The starting design was an antibody Fv directed at a bacterial DUF2442 domain-containing protein.

Target: MSTLTETTPTAKRKFRRAFVPQSALAQTIEFADDLIHVFLTDGRIISVPVIWFPLLHEATPEQRAAYEIGGGGISLHWPEIDEDLSVASLLAGADWQAA

Starting design: VH: EVQLVESGGGLVQPGGSLRLSCAASGFTIRKHFMNWVRQAPGKGLEWVGEIFSPKEDPTTHYAESVKGRFTISRDDSKNSLYLQMNSLKTEDTAVYYCARMPQKPGPGAKKEGPGAPWGQGTTVTVSS VL: DIVMTQTPLSLSVTPGQPASISCKSSQSLLIITGTNQLNWVLQKPGQSPQRLIYEASNRASGVPDRFSGSGSGTDFTLKISRVEAEDVGVYYCMQNFFLYTFGQGTKLEIK

The predicted pose of the binder on its target:
């Protein structure tokens, strides 16, 4: 008796994770479809609704584009509208302080 | 007119502490990425650290050579930047400058180059 | 860490002649929005540093047009078309792609 073909179950994957993210730093952002997409150095993209940030929501496209990347990528700053985004806060979520 | 004036330098023994101050005028220090840069006698420029305080939390970054020993802080009511230096070593002997450093621009960032001055520096000597 | 390497480390120039300083970075300084995060800083004898060039090729306010910056990615050059006596000092390249790193400096002298 042989369960020959069914005895080739997928045991474990032959590969291991080739990259383990070490730091999450902003490289650039895009505004699209009412979202802010923050592109990170570790390959992740954080997408959040623009409406969470009223100053950015009411801003013109020119104002939204006029940002600086601070601390080597830990924050984003819009001097004209005095708005800031922290990568750490975006990763933690919008309601972390309320909990 | 933008100005940065450092103070608080002096002679201190190894293992000692010293606090440097930088008074800013002509701009609001809270709105900028503020930095300390140092220059050992006869040597080149070395970045020490940066502070930027968004509305909610301050963020700081330090050169590996000073991490854990130096702390950057800011007093917005005095428009002043500080460098607390602990566990000082002889290799920390330098002139210390405060400066506004350029940031990575977004696509629509204003083309005004970072023309902010450096301060004139304050001398720290760490010697037995 | 991004390593910045300047050549030459010392330069002696006859007044009125051109000078050229090279700066190489250990990684690309070009951000995806198309600018290079490379600056040139001059420290004249006995003075604080002052910025000459930002974003590789833009002169800071008040910098004479005989100074020009060029290059992209990892290779950058500062040129002085006609060196003058007030140009003496130490020239540093500095990256602001990832925090800040200075080159070793290039001392410019008049011979």
């Amino acid at each position: 008796m042989s369960t020959l073909t069914e005895t080739t179950p997928t045991a474990k994957r032959k590969f291991r994770r080739a990259f383990v993210p070490q730091s999450a730093l902003a490289q650039t952002i895009e505004f699209a479809d009412d979202l802010i997409h923050v592109f990170l150095t570790d390959g992740r993209i954080i997408s959040v609704p623009v409406i969470w940030f009223p100053l950015l929501h009411e801003a013109t496209p020119e104002q939204r584009a006029a940002y600086e990347i601070g601390g080597g990528g830990i924050s984003l700053h819009w001097p004209e509208i005095d708005e800031d985004l922290s990568v750490a806060s975006l990763l933690a979520g919008a309601d972390w302080q309320a909990a | 007119e933008v100005q940065l004036v450092e103070s608080g330098g002096g002679l201190v023994q190894p293992g000692g502490s010293l606090r440097l101050s930088c008074a800013a005028s002509g701009f609001t220090i809270r709105k900028h990425f503020m930095n300390w840069v140092r220059q050992a006698p006869g040597k080149g420029l070395e970045w020490v650290g940066e502070i930027f305080s968004p509305k909610e939390d301050p963020t700081t970054h330090y050169a590996e050579s000073v991490k854990g020993r130096f702390t950057i802080s800011r007093d917005d009511s005095k428009n002043s930047l500080y460098l607390q230096m602990n566990s000082l070593k002889t290799e920390d002997t330098a002139v210390y400058y405060c400066a506004r450093m350029p940031q990575k621009p977004g696509p629509g960032a204003k083309k005004e180059g970072p023309g902010a001055p450096w301060g004139q520096g304050t001398t720290v000597t760490v010697s037995s | 860490d991004i390593v910045m390497t300047q050549t030459p480390l010392s330069l002696s120039v006859t007044p009125g002649q051109p000078a050229s300083i090279s700066c190489k970075s250990s990684q690309s300084l070009l951000i995806i929005t198309g600018t290079n995060q490379l600056n040139w800083v001059l420290q004249k004898p006995g003075q604080s540093p002052q910025r000459l060039i930002y974003e590789a090729s833009n002169r800071a306010s008040g910098v004479p047009d005989r100074f020009s910056g060029s290059g992209s990615g990892t290779d950058f050059t500062l040129k002085i078309s006609r060196v003058e006596a007030e140009d003496v000092g130490v020239y540093y390249c500095m990256q602001n792609f990832f925090l800040y790193t200075f080159g070793q400096g290039t001392k410019l002298e008049i011979k």

Residues are numbered sequentially along each chain. The third heavy-chain loop, CDR-H3, lay along the target, making backbone-to-backbone hydrogen bonds with target Ala65, Tyr67 and Ile69. The other heavy-chain loops reached target Gly70, Ile74, His77 and the acidic stretch from Asp82 to Asp84, while the light chain touched target Leu25, Thr28 and Gly72. All structures and binding effects described here were computed, not measured.

The first round tried heavy-chain Gly106→Ala, at a glycine whose backbone hydrogen-bonded to that of target Tyr67. Predicted binding was far weaker than for the starting design, which remained the reference, meaning the best design so far. The variant could not be placed on the target with confidence. This stretch of CDR-H3 may need glycine's small size or its unusual backbone angles.

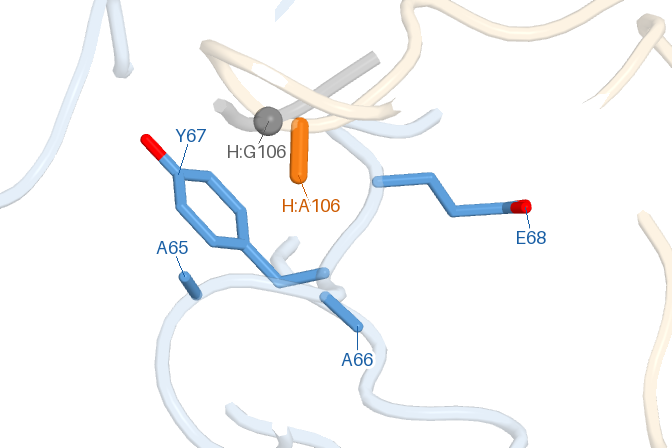
Heavy-chain Gly106→Ala beside target Ala65 to Glu68, with the old side chain gray, the new one orange and the target blue. In every panel, a dashed line is a polar contact in that particular model; the description keeps to bonds found in a majority of the models.

Next came light-chain Leu99→Phe, where the leucine only grazed target Gly71. Predicted binding was stronger, and this variant became the reference. The phenylalanine packed against target Gly71 and Ile74, while heavy-chain Thr59 left that isoleucine and heavy-chain Phe33 reached target His77. Glycine leaves backbone exposed, and a broad ring probably covered it better than leucine had.

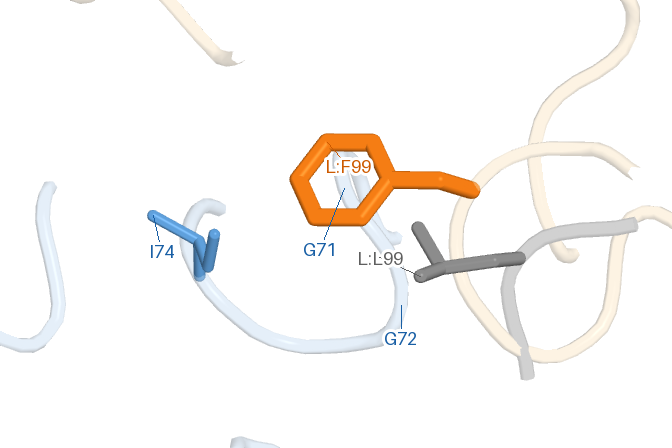
Light-chain Leu99→Phe with target Gly71, Gly72 and Ile74.

Round three combined heavy-chain Glu56→Arg + Gly106→Ile + Gly108→Met. The glutamate had no lasting contact, and the glycines bonded to the backbone of target Tyr67 and Ala65, respectively. The set was predicted to diminish binding greatly. Arginine found no partner, and side-chain packing replaced both hydrogen bonds. Lost backbone pairing was a plausible cause, although no substitution was isolated.

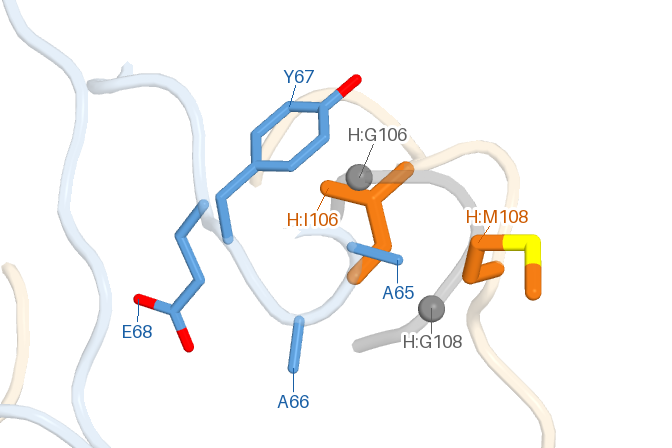
Heavy-chain Gly106→Ile + Gly108→Met alongside target Ala65 to Glu68.

Light-chain Thr33→Asn altered a residue that lightly touched target Thr28. Predicted binding came out weaker. The asparagine held no steady contact, and heavy-chain Phe33 lost target His77. Threonine's methyl group may have suited this edge better than a polar amide.

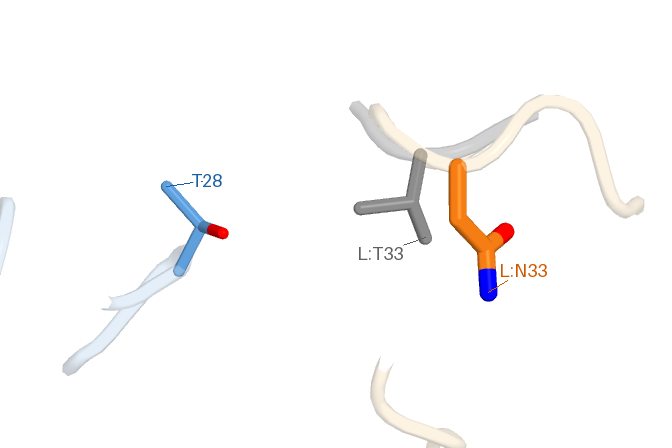
Light-chain Thr33→Asn near target Thr28.

Round five made heavy-chain Arg30→Lys + Lys31→His + Ser53→His. The arginine had formed a salt bridge with target Asp82, the lysine's backbone had bonded to target His77, and the serine had brushed target Asp84. Together they weakened predicted binding. All three replacements made only glancing contact, so the missing salt bridge and hydrogen bond offered a likely explanation.

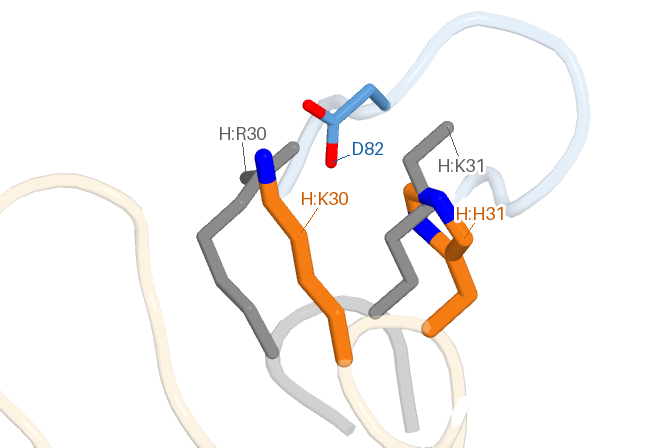
Heavy-chain Arg30→Lys + Lys31→His with target Asp82.

Round six joined heavy-chain Gln103→Gly + Lys104→Ile + light-chain Ile31→Leu. The glutamine had rested on target Glu68, the lysine had packed and hydrogen-bonded with target Ile69 and Gly72, and the isoleucine had no regular partner. The combination was predicted to boost binding and became the reference. Heavy-chain Gly103 bonded to target Glu68 through its backbone, heavy-chain Ile104 kept the packing and the backbone bond to target Ile69, and light-chain Leu31 grazed target Gln27. Heavy-chain Phe33 also gained target Glu68 and Ile69, and heavy-chain Ser53 bonded to target His77. The loops may have settled closer, but the credit belonged to the set.

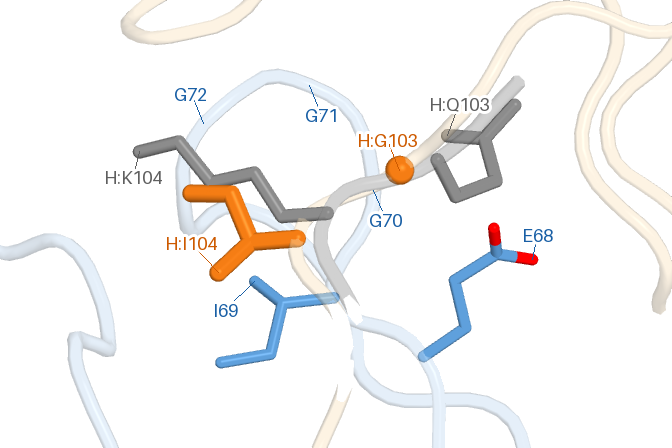
Heavy-chain Gln103→Gly + Lys104→Ile beside target Glu68 to Gly72.

Heavy-chain Ile104→Lys then reversed one of those substitutions, removing the isoleucine that lay against target Ile69 and Gly72. Predicted binding was essentially unchanged, and the reference kept isoleucine. Lysine preserved the backbone bond and packing with target Ile69 and added bonds to the backbone of target Gly70 and Gly71. The previous gain therefore probably owed little to this side chain.

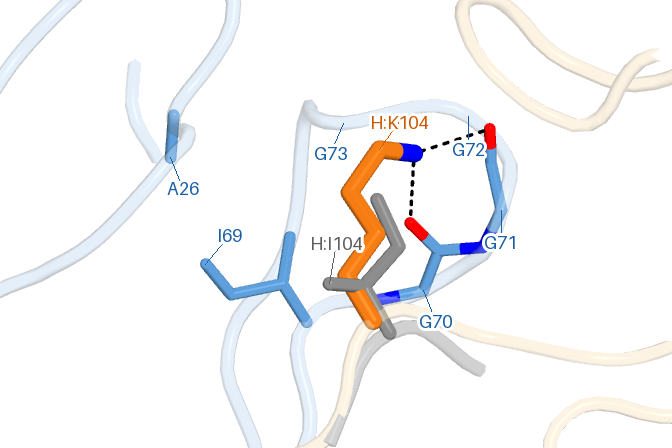
Heavy-chain Ile104→Lys with target Ala26 and Ile69 to Gly73.

Round eight, heavy-chain Phe33→Trp, enlarged the ring covering target Glu68, Ile69, Gly70 and His77. Predicted binding held level, so phenylalanine stayed. Tryptophan covered the same residues, while heavy-chain His61 lost target Ile74. Either aromatic seemed sufficient for this patch.

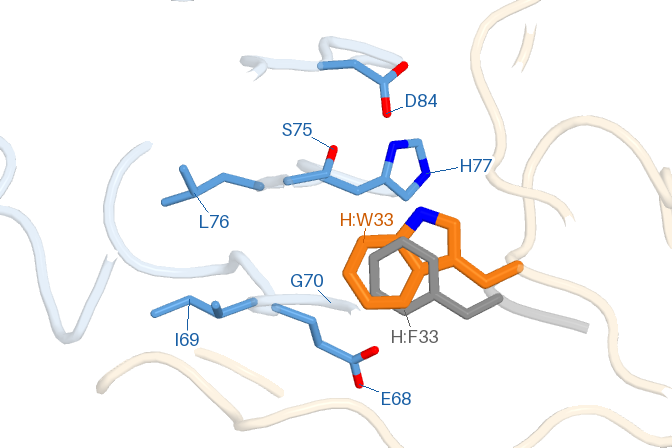
Heavy-chain Phe33→Trp among target residues including Glu68, Ile69, Gly70 and His77.

Round nine brought heavy-chain Arg30→Gly + Phe33→Met + light-chain Phe99→Leu. These positions supplied the salt bridge to target Asp82, the ring just discussed, and the packing on target Gly71 and Ile74. The result was weaker predicted binding. The bridge vanished, methionine reached only target Glu68 and Gly70, and leucine only target Gly71. Each loss may have contributed, though only the leucine had been compared separately, in round two.

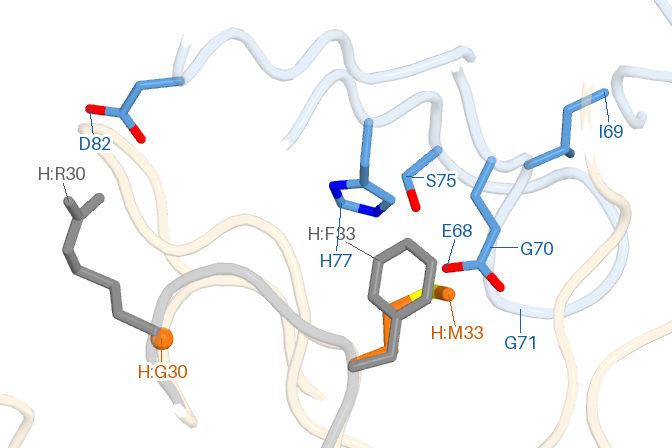
Heavy-chain Arg30→Gly + Phe33→Met with target Glu68 to Gly71, Ser75, His77 and Asp82.

In round ten, light-chain Ile32→Val + Thr33→Asn + Phe98→His changed residues resting on target Gln27, Thr28 and Leu25, respectively. This was predicted to diminish binding. Valine kept its contact, asparagine lost its own, and histidine traded target Leu25 for a hydrogen bond to the backbone of target Gly71. The asparagine was a natural suspect, given its effect alone in round four.

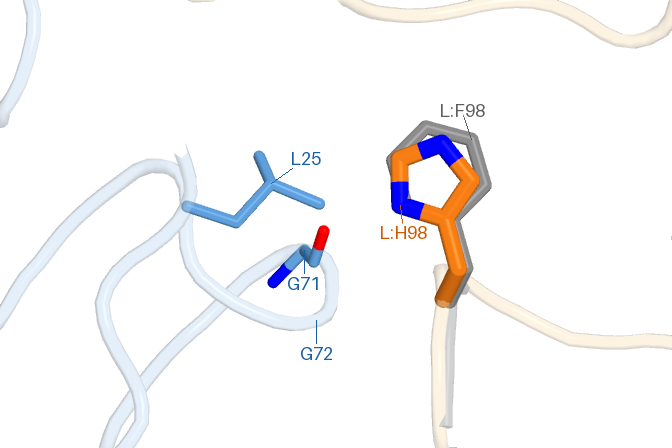
Light-chain Phe98→His with target Leu25, Gly71 and Gly72.

Round eleven tried heavy-chain Pro54→Met + light-chain Ile32→Val + Phe98→His, repeating two substitutions and replacing a proline that lay against target Asp84. Predicted binding was about the same, and the reference stood. Methionine kept the proline's contact, and valine and histidine behaved as before. This pointed again to the asparagine in round ten, although methionine could have offset a cost from the other two.

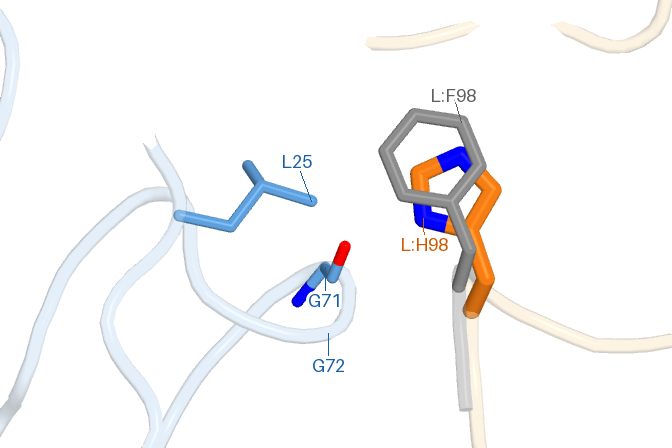
Light-chain Phe98→His in round eleven, beside target Leu25, Gly71 and Gly72.

Heavy-chain Pro102→Lys + Gly103→His + light-chain Phe98→Ser followed. The proline had skimmed target Glu68, the glycine's backbone had bonded to it, and the phenylalanine had covered target Leu25. Predicted binding was much weaker. Lysine made no stable contact, histidine met target Gly70 and Gly71 instead of Glu68, and serine scarcely reached target Gly72. Replacing a rigid proline and a flexible glycine may have reshaped CDR-H3, but the lost light-chain ring could also have mattered.

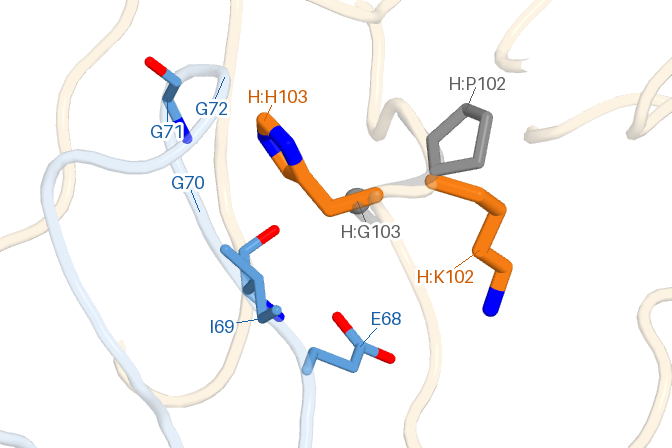
Heavy-chain Pro102→Lys + Gly103→His along target Glu68 to Gly72.

Round thirteen made heavy-chain Lys31→Tyr + Ile104→Leu + light-chain Leu31→Ser. The lysine's backbone had bonded to target His77, the isoleucine had met target Ile69 and Gly72, and the leucine had brushed target Gln27. The trio was predicted to diminish binding. Tyrosine packed on target Pro79 and Asp82 without the old hydrogen bond, heavy-chain Leu104 kept the same contacts, and serine had no steady partner. Suspicion thus fell mainly on the tyrosine or serine.

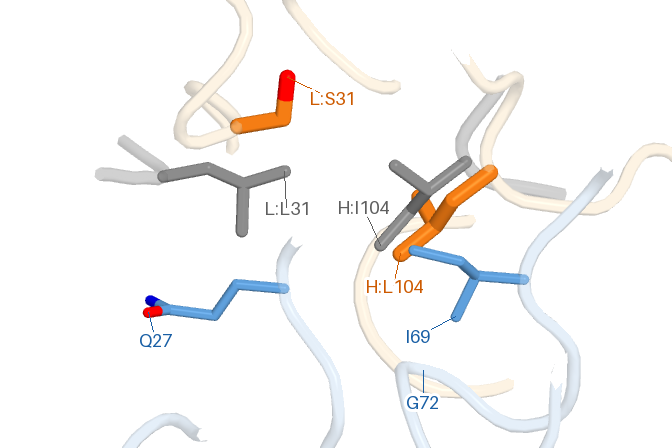
Heavy-chain Ile104→Leu + light-chain Leu31→Ser with target Gln27, Ile69 and Gly72.

Heavy-chain Gly108→Ser added a small side chain to the residue paired with the backbone of target Ala65. Predicted binding weakened. Serine kept that bond and added packing on target Ala65 and Ala66, so the local contacts did not explain the result. Farther away, heavy-chain Phe52 changed partners and heavy-chain Ser53 lost its bond to target His77, but similar shifts had carried no evident cost in round seven.

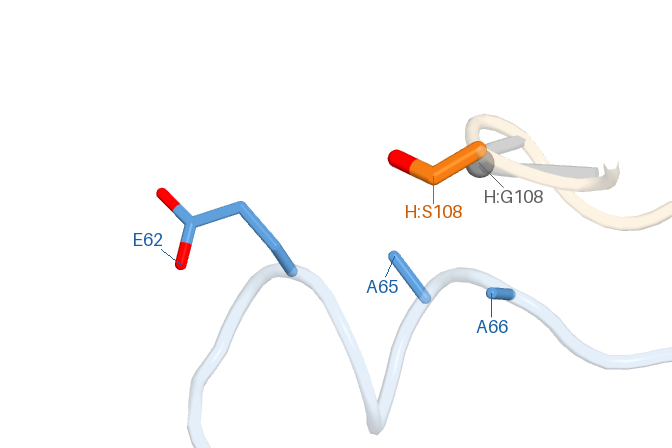
Heavy-chain Gly108→Ser near target Glu62, Ala65 and Ala66.

Light-chain Leu31→Lys placed a charge where leucine had faintly touched target Gln27. It gave weaker predicted binding. The lysine bonded to the backbone of target Gly72, while heavy-chain Ser53 lost target His77 and heavy-chain Phe52 lost target Gly70. The new bond perhaps did not repay the cost of drawing a charged group out of water.

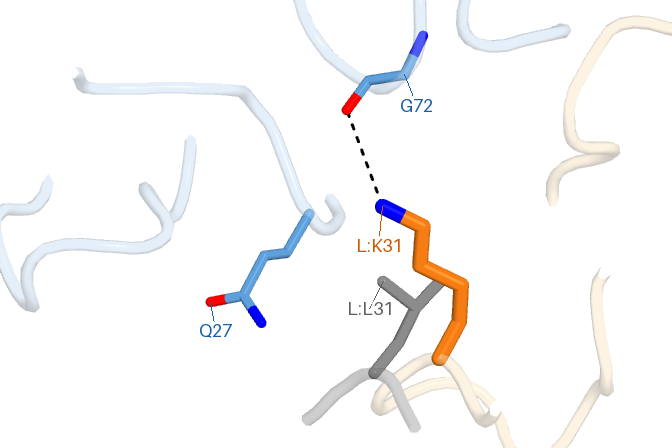
Light-chain Leu31→Lys with target Gln27 and Gly72.

The best design overall was the reference from round six, carrying heavy-chain Gln103→Gly + Lys104→Ile + light-chain Ile31→Leu + Leu99→Phe. Its predicted binding was far stronger than the starting design's, and its interface was modelled with confidence.

Final design: VH: EVQLVESGGGLVQPGGSLRLSCAASGFTIRKHFMNWVRQAPGKGLEWVGEIFSPKEDPTTHYAESVKGRFTISRDDSKNSLYLQMNSLKTEDTAVYYCARMPGIPGPGAKKEGPGAPWGQGTTVTVSS VL: DIVMTQTPLSLSVTPGQPASISCKSSQSLLLITGTNQLNWVLQKPGQSPQRLIYEASNRASGVPDRFSGSGSGTDFTLKISRVEAEDVGVYYCMQNFFFYTFGQGTKLEIK

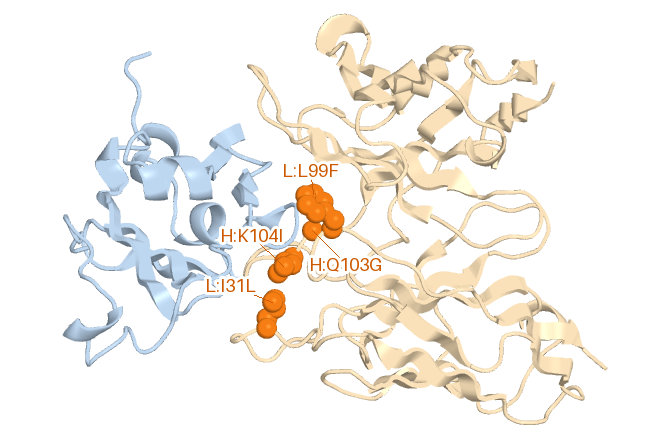
The whole final complex, with the target pale blue, the binder pale orange and side chains that differ from the start as orange spheres.

Against this target, the predictions favored a CDR-H3 whose backbone hydrogen-bonded along target Ala65 to Ile69, with glycine at heavy-chain 103, 106 and 108 and either isoleucine or lysine at heavy-chain 104. They favored aromatic cover around the target's glycine-rich turn: phenylalanine at light-chain 99, the only gain traced to a single substitution, and phenylalanine or tryptophan at heavy-chain 33. Heavy-chain Phe52 also packed there but was never varied.

At the edges, the preferred designs kept heavy-chain Arg30 against target Asp82, heavy-chain Lys31 and Ser53 near target His77, light-chain Thr33 on target Thr28, and an aliphatic residue at light-chain 31. Heavy-chain 54 and light-chain 32 and 98 tolerated change in one combination. The predictions argued against adding side chains to the CDR-H3 glycines, placing asparagine at light-chain 33 or lysine at light-chain 31, and combinations that gave up the salt bridge or the central aromatic rings.